# Minibinder variants against a bacterial LysM domain-containing protein

The target was a bacterial LysM domain-containing protein.

Target sequence: MSFFSFIKDVGEKILGLASAAEINAADLKKDLDALGLDTKDLTVELDGDNVVLKGTAKDQETLEKAVLEVGNKLGIAGVKTDGVKVASAGEESRFYEVKKGDTLWKIAEECYGKGKGAQYNVIFEANTPMLKHPDKIFPGQKLRIPAL

Starting minibinder: NKNESSEERQKRIMKIIYKVMIEDDKEMIKKYKKKLKKEKDKKKRKDLKMIIRIHRNPIMIFRQEIAQ

Backbone model:
């Protein structure tokens, strides 16, 4: 997958407010590197409302976490990854867009089946360190949904 | 605020989103507390209490984020 779509104006979707947040590529790179993932060989550029990632990611998981960190920022409409080489190929994850009223428990039931809400920690761990707490999600945010 | 940085604006908009989410969670808690008052089955009561907790816990987290 070489392009990931995001909800550019979560504030507008939820609140009816136009977002005019200006995004800085250097700040995105700083935030990405602060996660402690091995992302030093990734560069971050902007092409309008899209982030362009280039360089090398260690594996598919590292790439996907980088995509989510930069893409879930307010004002980003997409992330382009066609310029990224993944050193250790792996399976692509399913992604889920958080909806109003969702919790990780409800998302686990939606994605894994009725009665699987207790598996919400599997989703939480798949989205660390970007998620700081299992309850700290917002509508429009995209999450990785790993296979059980 | 037109003169704020991108980071400041993102933080401000997220605070507004968290305020809306708190009110939504309060409504859900109220709804499930009414259901809990009527429910007599022990297993269903346990499930309703869990749902209430799931909606209550984020409120505290969101308030902390708003207060920063």
């Amino acid at each position: 997958m070489s392009f990931f779509s995001f909800i550019k104006d979560v504030g507008e979707k939820i609140l009816g407010l136009a977002s005019a947040a200006e995004i800085n590529a250097a700040d995105l790179k700083k935030d990405l590197d602060a996660l402690g993932l091995d992302t030093k060989d990734l560069t971050v550029e902007l092409d309008g409302d899209n982030v362009v990632l280039k360089g090398t990611a260690k594996d598919q998981e590292t790439l996907e976490k980088a995509v989510l960190e930069v893409g879930n920022k307010l004002g980003i409409a997409g992330v382009k990854t066609d310029g990224v080489k993944v050193a250790s190929a792996g399976e692509e994850s399913r992604f889920y867009e958080v909806k109003k009223g969702d919790t990780l428990w409800k998302i686990a039931e939606e994605c894994y089946g009725k009665g699987k809400g207790a598996q919400y920690n599997v989703i939480f761990e798949a989205n660390t360190p970007m998620l700081k707490h299992p309850d700290k999600i917002f509508p429009g945010q995209k999450l990785r949904i790993p296979a059980l | 605020n037109k003169n704020e940085s991108s980071e400041e604006r993102q933080k401000r908009i997220m605070k507004i989103i968290y305020k809306v989410m708190i009110e939504d969670d309060k409504e859900m808690i109220k709804k499930y507390k009414k259901k809990l008052k009527k429910e007599k089955d022990k297993k269903k009561r346990k499930d309703l209490k869990m749902i209430i907790r799931i909606h209550r816990n984020p409120i505290m987290i969101f308030r902390q984020e708003i207060a920063q």

All structures and binding outcomes here were computed, and none was measured.

## Q10T+F62M

Predicted affinity decreased with Q10T+F62M. The replacements shortened a polar side chain in the binder's first helix and removed an aromatic ring from its second. Neither this variant nor the starting design could be placed reliably on the target, so contacts could not explain the difference. The starting design remained the parent sequence.

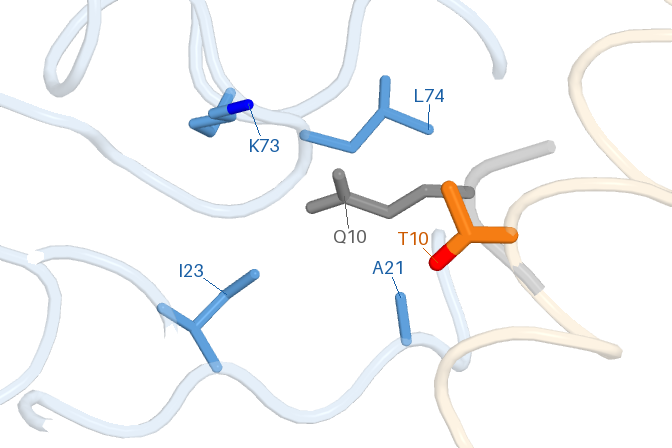
Q10T with target A21, I23, K73 and L74, showing the old side chain in gray, the new one in orange and target residues in blue. The close-ups each come from a single predicted structure, whose polar contacts are dashed; the discussion ignores those that don't recur across predictions.

## E7L+K35E

E7L+K35E gave a large predicted gain and became the parent sequence. The binder now had a well-defined position, with L7 in its first helix resting against target I23, D27 and D31. E35, further along that helix, made no lasting contact.

Leucine offered a nonpolar surface to target I23, and it removed a negative charge that might have been repelled by the two aspartates. That made E7L the easier replacement to rationalize, although the charge reversal at binder position 35 could have contributed indirectly.

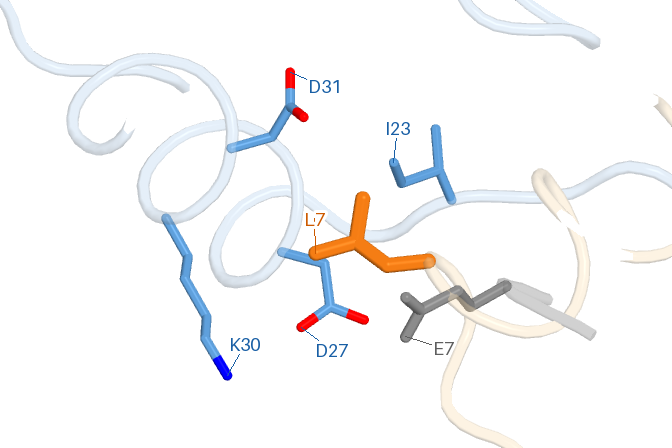
E7L with target I23, D27, K30 and D31.

## I22V+H55F

With I22V+H55F, predicted affinity decreased sharply. In the parent sequence, binder I22 had no persistent partner, and H55 in the second helix only grazed target G101 and K106. The variant no longer settled into a dependable binding position. Such sparse contacts did not account for so large a loss, and the pair was dropped.

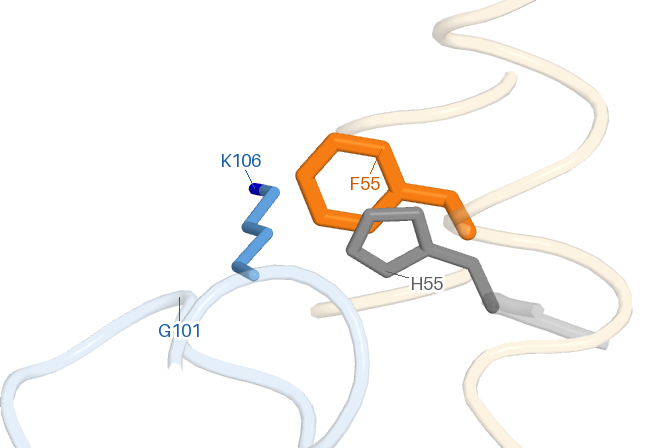
H55F with target G101 and K106.

## D41S+P58G

D41S+P58G was expected to enhance affinity greatly, and both replacements were carried forward. Binder position 41, in the loop between the helices, stayed clear of the target. P58 had leaned on target D135, whereas G58 hardly reached it.

Elsewhere, binder I17 and Y18 met target F138 and binder D24 reached target K100, while binder S6 lost its contacts with target I23, N24 and D27. Proline lacks the backbone NH needed for helical hydrogen bonding, so removing it may have let the second helix sit differently. Its effect was not separated from that of D41S.

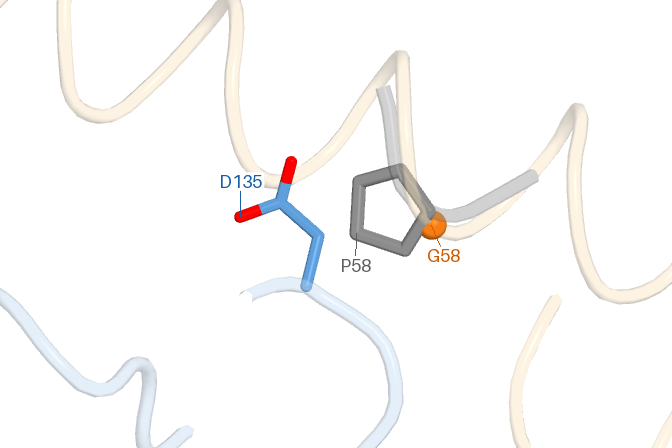
P58G with target D135.

## I54V+F62M

A large predicted loss followed I54V+F62M, leaving the parent sequence unchanged. Binder I54 had lain against target T103, W105 and D135, and the shorter valine no longer reached W105. Binder F62 had covered target K136 and F138, but methionine held on to neither. Both replacements thus withdrew nonpolar surface from the second helix's binding face, a plausible cause of the loss.

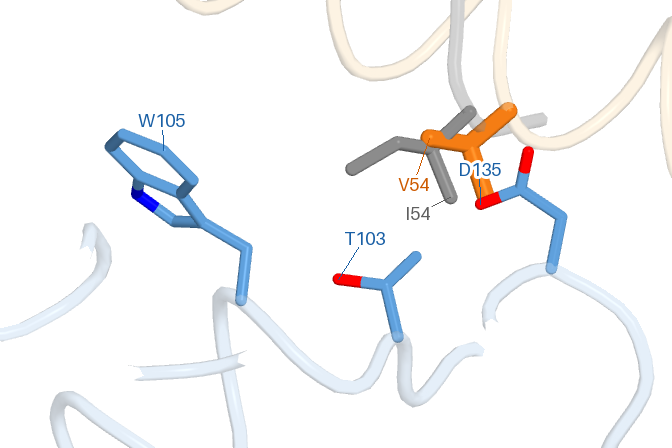
I54V with target T103, W105 and D135.

## M28L+I61S

M28L+I61S was expected to reduce affinity substantially and was discarded. Binder M28 had rested on target G101, which the shorter, branched leucine only brushed. Binder I61 had spanned target H133, D135 and K136, while serine kept just H133. A small polar group was probably a poor cover for that loop, though the reduced reach at position 28 may also have mattered.

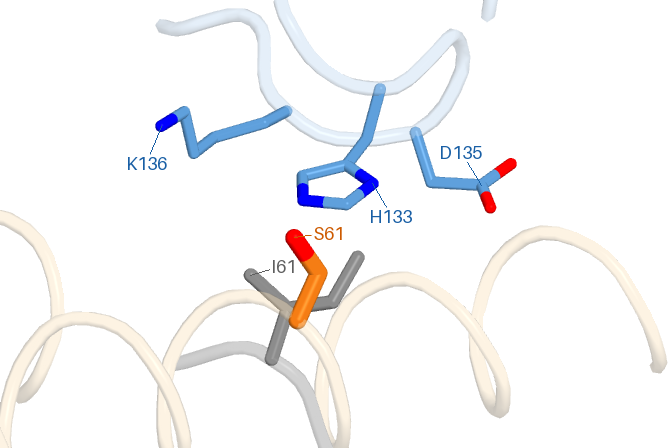
I61S with target H133, D135 and K136.

## I51F+H55F

Predicted affinity was essentially unchanged by I51F+H55F, so the parent sequence stayed. Binder F51 kept isoleucine's contact with target W105 and added K106. Binder F55 kept histidine's contact with target T103 and added G101. Meanwhile, binder D47 came away from target W105. There seemed to be room for both rings, but extra contacts did not amount to a net benefit.

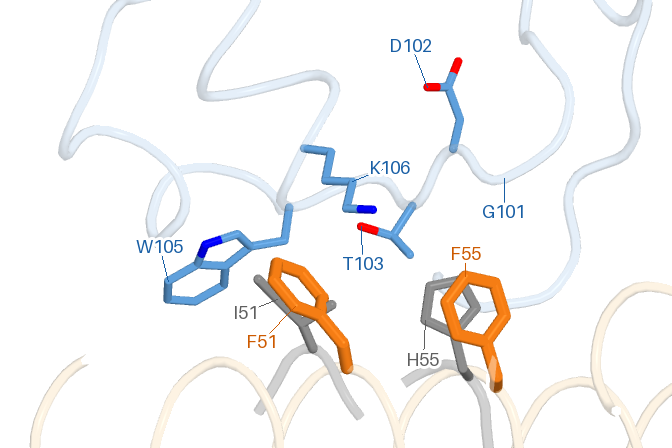
I51F+H55F with target G101, D102, T103, W105 and K106.

## R9I+N57Y

R9I+N57Y produced a predicted loss and was not kept. Binder R9 had only skimmed target A18, S19 and A20, and isoleucine made no regular contact. The clearer change was in the second helix, where N57 had hydrogen-bonded to target D135 and tyrosine made only a glancing contact. Asparagine's short amide probably suited the distance to that carboxylate better than a hydroxyl at the end of a ring.

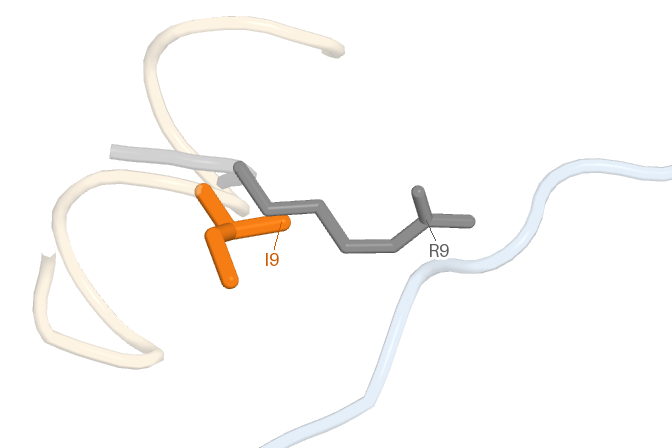
R9I, with the old binder overlaid on the new pose and no target residue near enough to be drawn.

## I17Y+E65Q

Predicted affinity fell steeply with I17Y+E65Q, and the pair was set aside. Binder I17 had fitted against target G11, I14, L15 and F138. Tyrosine kept I14 and F138 and hydrogen-bonded to the backbone of target P139, but gave up G11 and L15.

At the end of the second helix, Q65 replaced E65's salt bridge to target K136 with a hydrogen bond. Either a poorer fit against the target's hydrophobic helix or the missing charge could have been responsible.

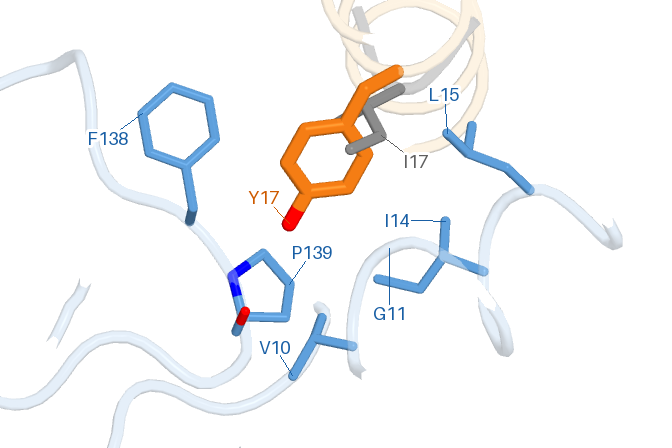
I17Y with target V10, G11, I14, L15, F138 and P139.

## M21W+Y32Q+M50L

The triple replacement M21W+Y32Q+M50L brought a large predicted loss and was not carried forward. Binder W21 retained methionine's contacts with target F138 and P139 and added V10. Q32 lost tyrosine's faint contact with target K106, and L50 met target W105 just as methionine had.

Nearby, binder V20 separated from target L15. The bulky tryptophan might have displaced the first helix, but the contacts did not identify a clear cause.

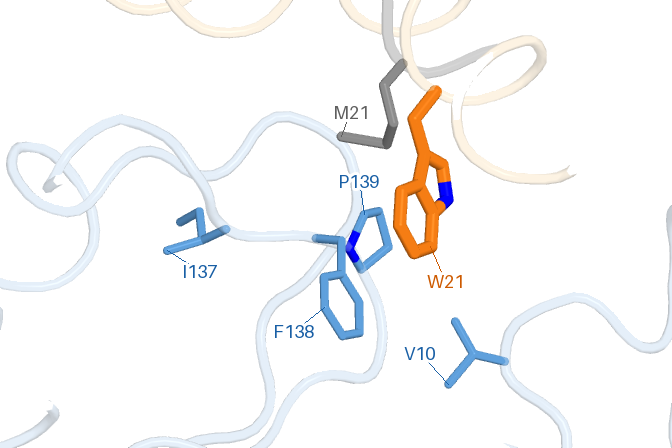
M21W with target V10, I137, F138 and P139.

## I22V+I54M+H55F

Predicted affinity increased with I22V+I54M+H55F, which became the parent sequence. Binder M54 retained isoleucine's contacts with target T103, W105 and D135 and extended to L104 and Y120. F55 added target G101 to its contact with T103, while V22 stayed out of the interface.

Methionine's long, flexible chain plausibly reached nonpolar surface that isoleucine could not. I54M was not isolated, however, and I22V+H55F had fared badly in an earlier background, so context evidently mattered.

Binder S6 also regained target I23, N24 and D27, while binder I17 and Y18 left target F138. Much the same shift had appeared in several variants with predicted losses, making it a poor guide to outcome.

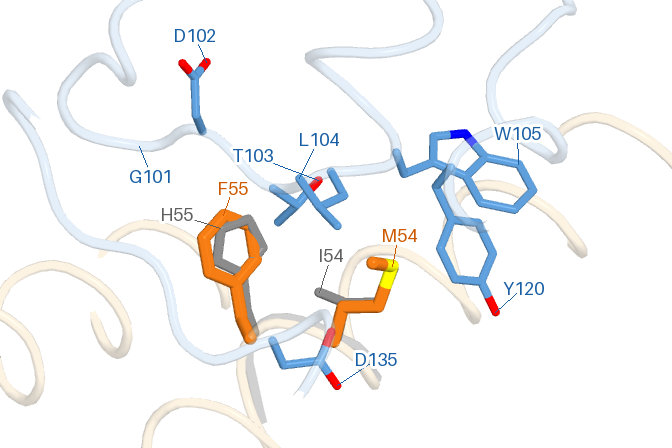
I54M+H55F with target G101, D102, T103, L104, W105, Y120 and D135.

## M54L+N57Y

M54L+N57Y was expected to reduce affinity markedly, and the parent sequence was retained. Of methionine's target partners, leucine kept only W105, losing T103, L104, Y120 and D135. Binder Y57 again failed to replace asparagine's hydrogen bond to target D135. Although leucine is similarly hydrophobic, the contacts suggested that reach and shape mattered at position 54. The cost could not be divided between the two replacements.

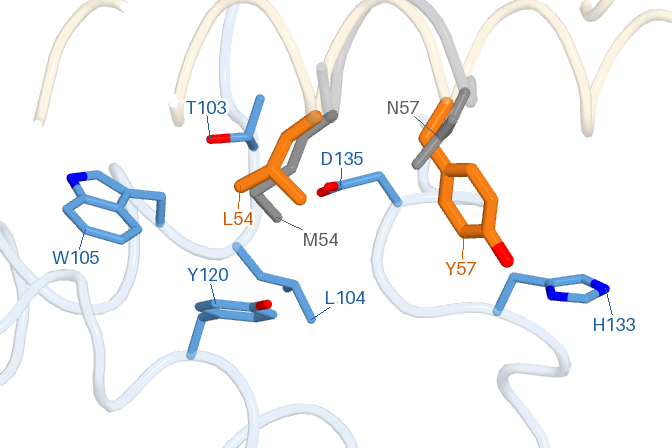
M54L+N57Y with target T103, L104, W105, Y120, H133 and D135.

## I17V+I51A

I17V+I51A led to a predicted loss and was dropped. Binder V17 still touched target I14 and L15 but fell short of G11 and L74. Binder A51 lost isoleucine's contact with target W105, and binder M54 slipped off target L104. Trimming these side chains probably left hydrophobic surface less well covered beneath both helices.

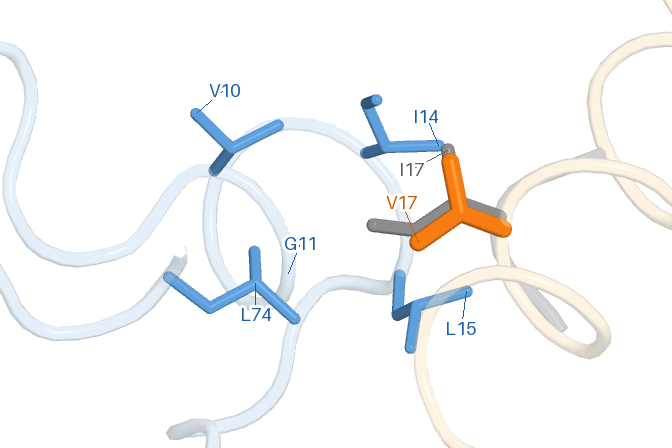
I17V with target V10, G11, I14, L15 and L74.

## S5R+I17Y+M54Y

For S5R+I17Y+M54Y, predicted affinity decreased greatly, and the parent sequence stood. Binder S5, just before the first helix, had been only marginally in touch with target D27. I17 and M54 had been closely engaged, with target G11, I14, L15 and L74 and with the surface around target W105, respectively. The variant had no trustworthy binding position, so its contacts could not be read. Rigid tyrosine rings may have fitted poorly at one or both aliphatic sites.

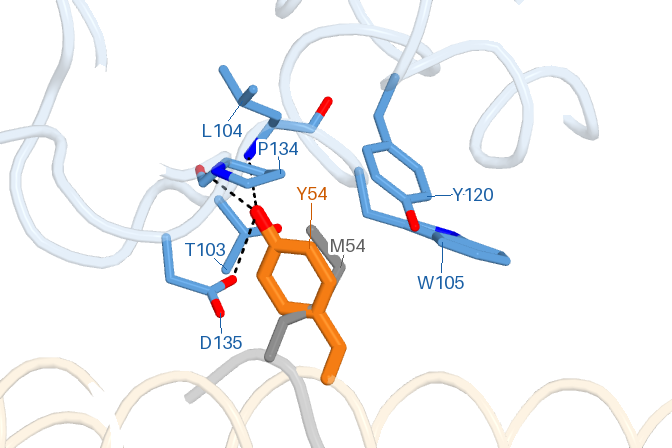
M54Y with target T103, L104, W105, Y120, P134 and D135.

## L7V+R9A+F55L

L7V+R9A+F55L left predicted affinity about level and was not adopted. Binder V7 lost target I23 and D31, keeping a faint contact with D27. A9, like arginine, remained peripheral near target A21, and L55 kept target T103 without G101.

Leucine's particular contacts at position 7 therefore looked dispensable in this background. Any earlier benefit from E7L may have owed more to removing the glutamate.

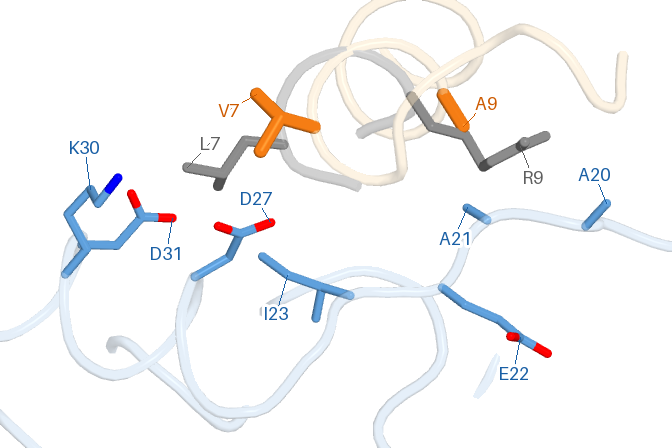
L7V+R9A with target A20, A21, E22, I23, D27, K30 and D31.

## I61L+E65T

No appreciable change in predicted affinity came from I61L+E65T, so the parent sequence remained. Binder L61 preserved contacts with target H133 and K136 and added D135, which serine had failed to cover. T65 hydrogen-bonded to target K136 in place of the salt bridge. The charge pair thus appeared replaceable, at least alongside L61, pointing tentatively to I17Y as the larger problem in I17Y+E65Q.

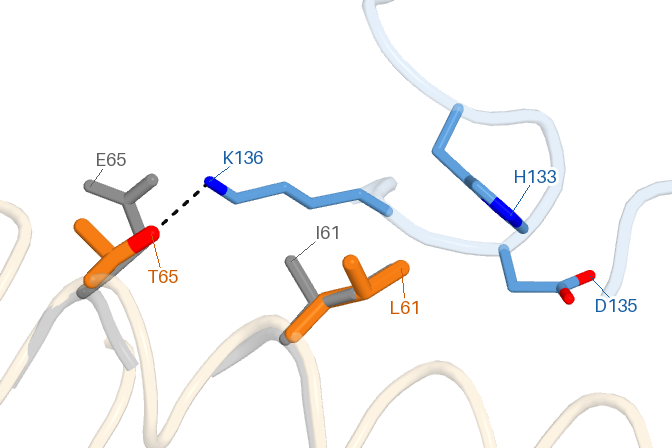
I61L+E65T with target H133, D135 and K136.

## I13K+Y32L

Predicted affinity held roughly steady with I13K+Y32L, and neither replacement was kept. Binder I13 had contacted target S19, A21 and L74, whereas lysine retained only A21. L32 lost tyrosine's slight contact with target K106. Elsewhere, binder D24 formed a salt bridge with target K100. That may have offset the losses, or position 13 may simply have been exposed enough to accept a charge.

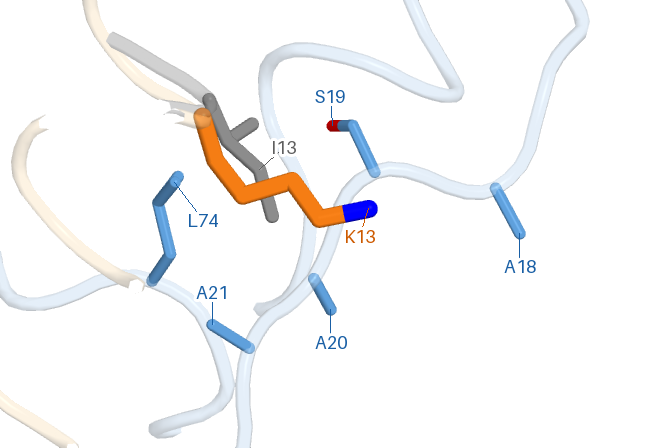
I13K with target A18, S19, A20, A21 and L74.

## L7V+I13F

L7V+I13F was expected to leave affinity much the same and did not displace the parent sequence. Binder V7 again touched only target D27. F13 kept target A21 but exchanged S19 and L74 for L17 and A20, while binder I17 lost target G11 and L15. The ring seemed to redistribute contacts without improving the fit, consistent with position 13 being permissive.

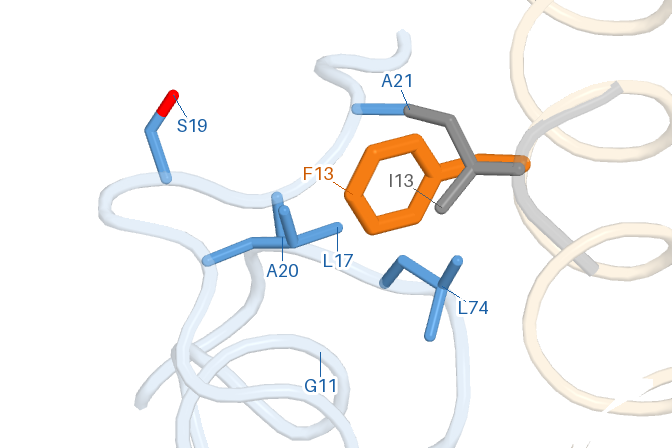
I13F with target G11, L17, S19, A20, A21 and L74.

## The final design and what the predictions favored

The best design carried E7L+I22V+K35E+D41S+I54M+H55F+P58G. It had a confidently modelled interface and a large predicted gain over the start.

Final sequence: NKNESSLERQKRIMKIIYKVMVEDDKEMIKKYKKELKKEKSKKKRKDLKMIIRMFRNGIMIFRQEIAQ

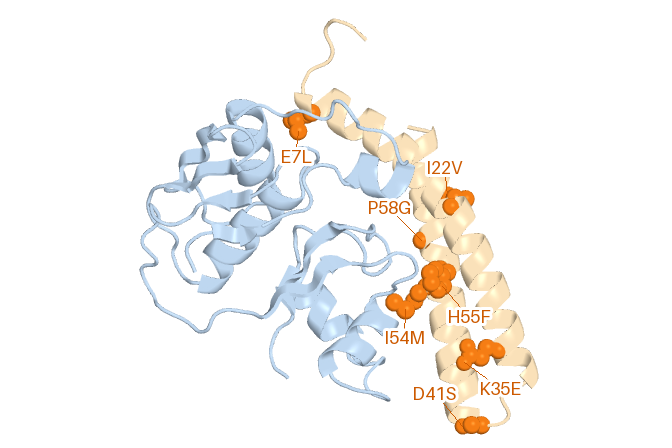
The whole final complex, with the target in pale blue, the binder in pale orange and side chains that differ from the start as orange spheres.

The predictions favored a binder that covered the target with both helices. On the first, isoleucine suited position 17, facing target G11, I14, L15 and L74, with M14 and M21 covering target F138. Position 7 did well with leucine or valine beside target D27, and S6 and Q10 supplied hydrogen bonds to the target's backbone.

On the second helix, the preferred arrangement put a flexible methionine at position 54, reaching target L104, W105 and Y120, with further hydrophobic side chains at 50 and 51 against W105. It also had asparagine at 57 to hydrogen-bond with target D135, isoleucine or leucine at 61, and phenylalanine at 62 against target K136. Position 65 could offer that lysine either a salt bridge or a hydrogen bond, while 9, 13 and 55 accepted varied side chains.

Because replacements always came in groups, the warnings remained inferences. The predictions argued against glutamate at binder position 7, proline at 58, tyrosine at 17, 54 or 57, and tryptophan at 21. They also disfavored valine or leucine at 54, methionine at 62, and smaller side chains at 17, 51 or 61. Matching the reach and shape of each site appeared to count for more than adding bulk.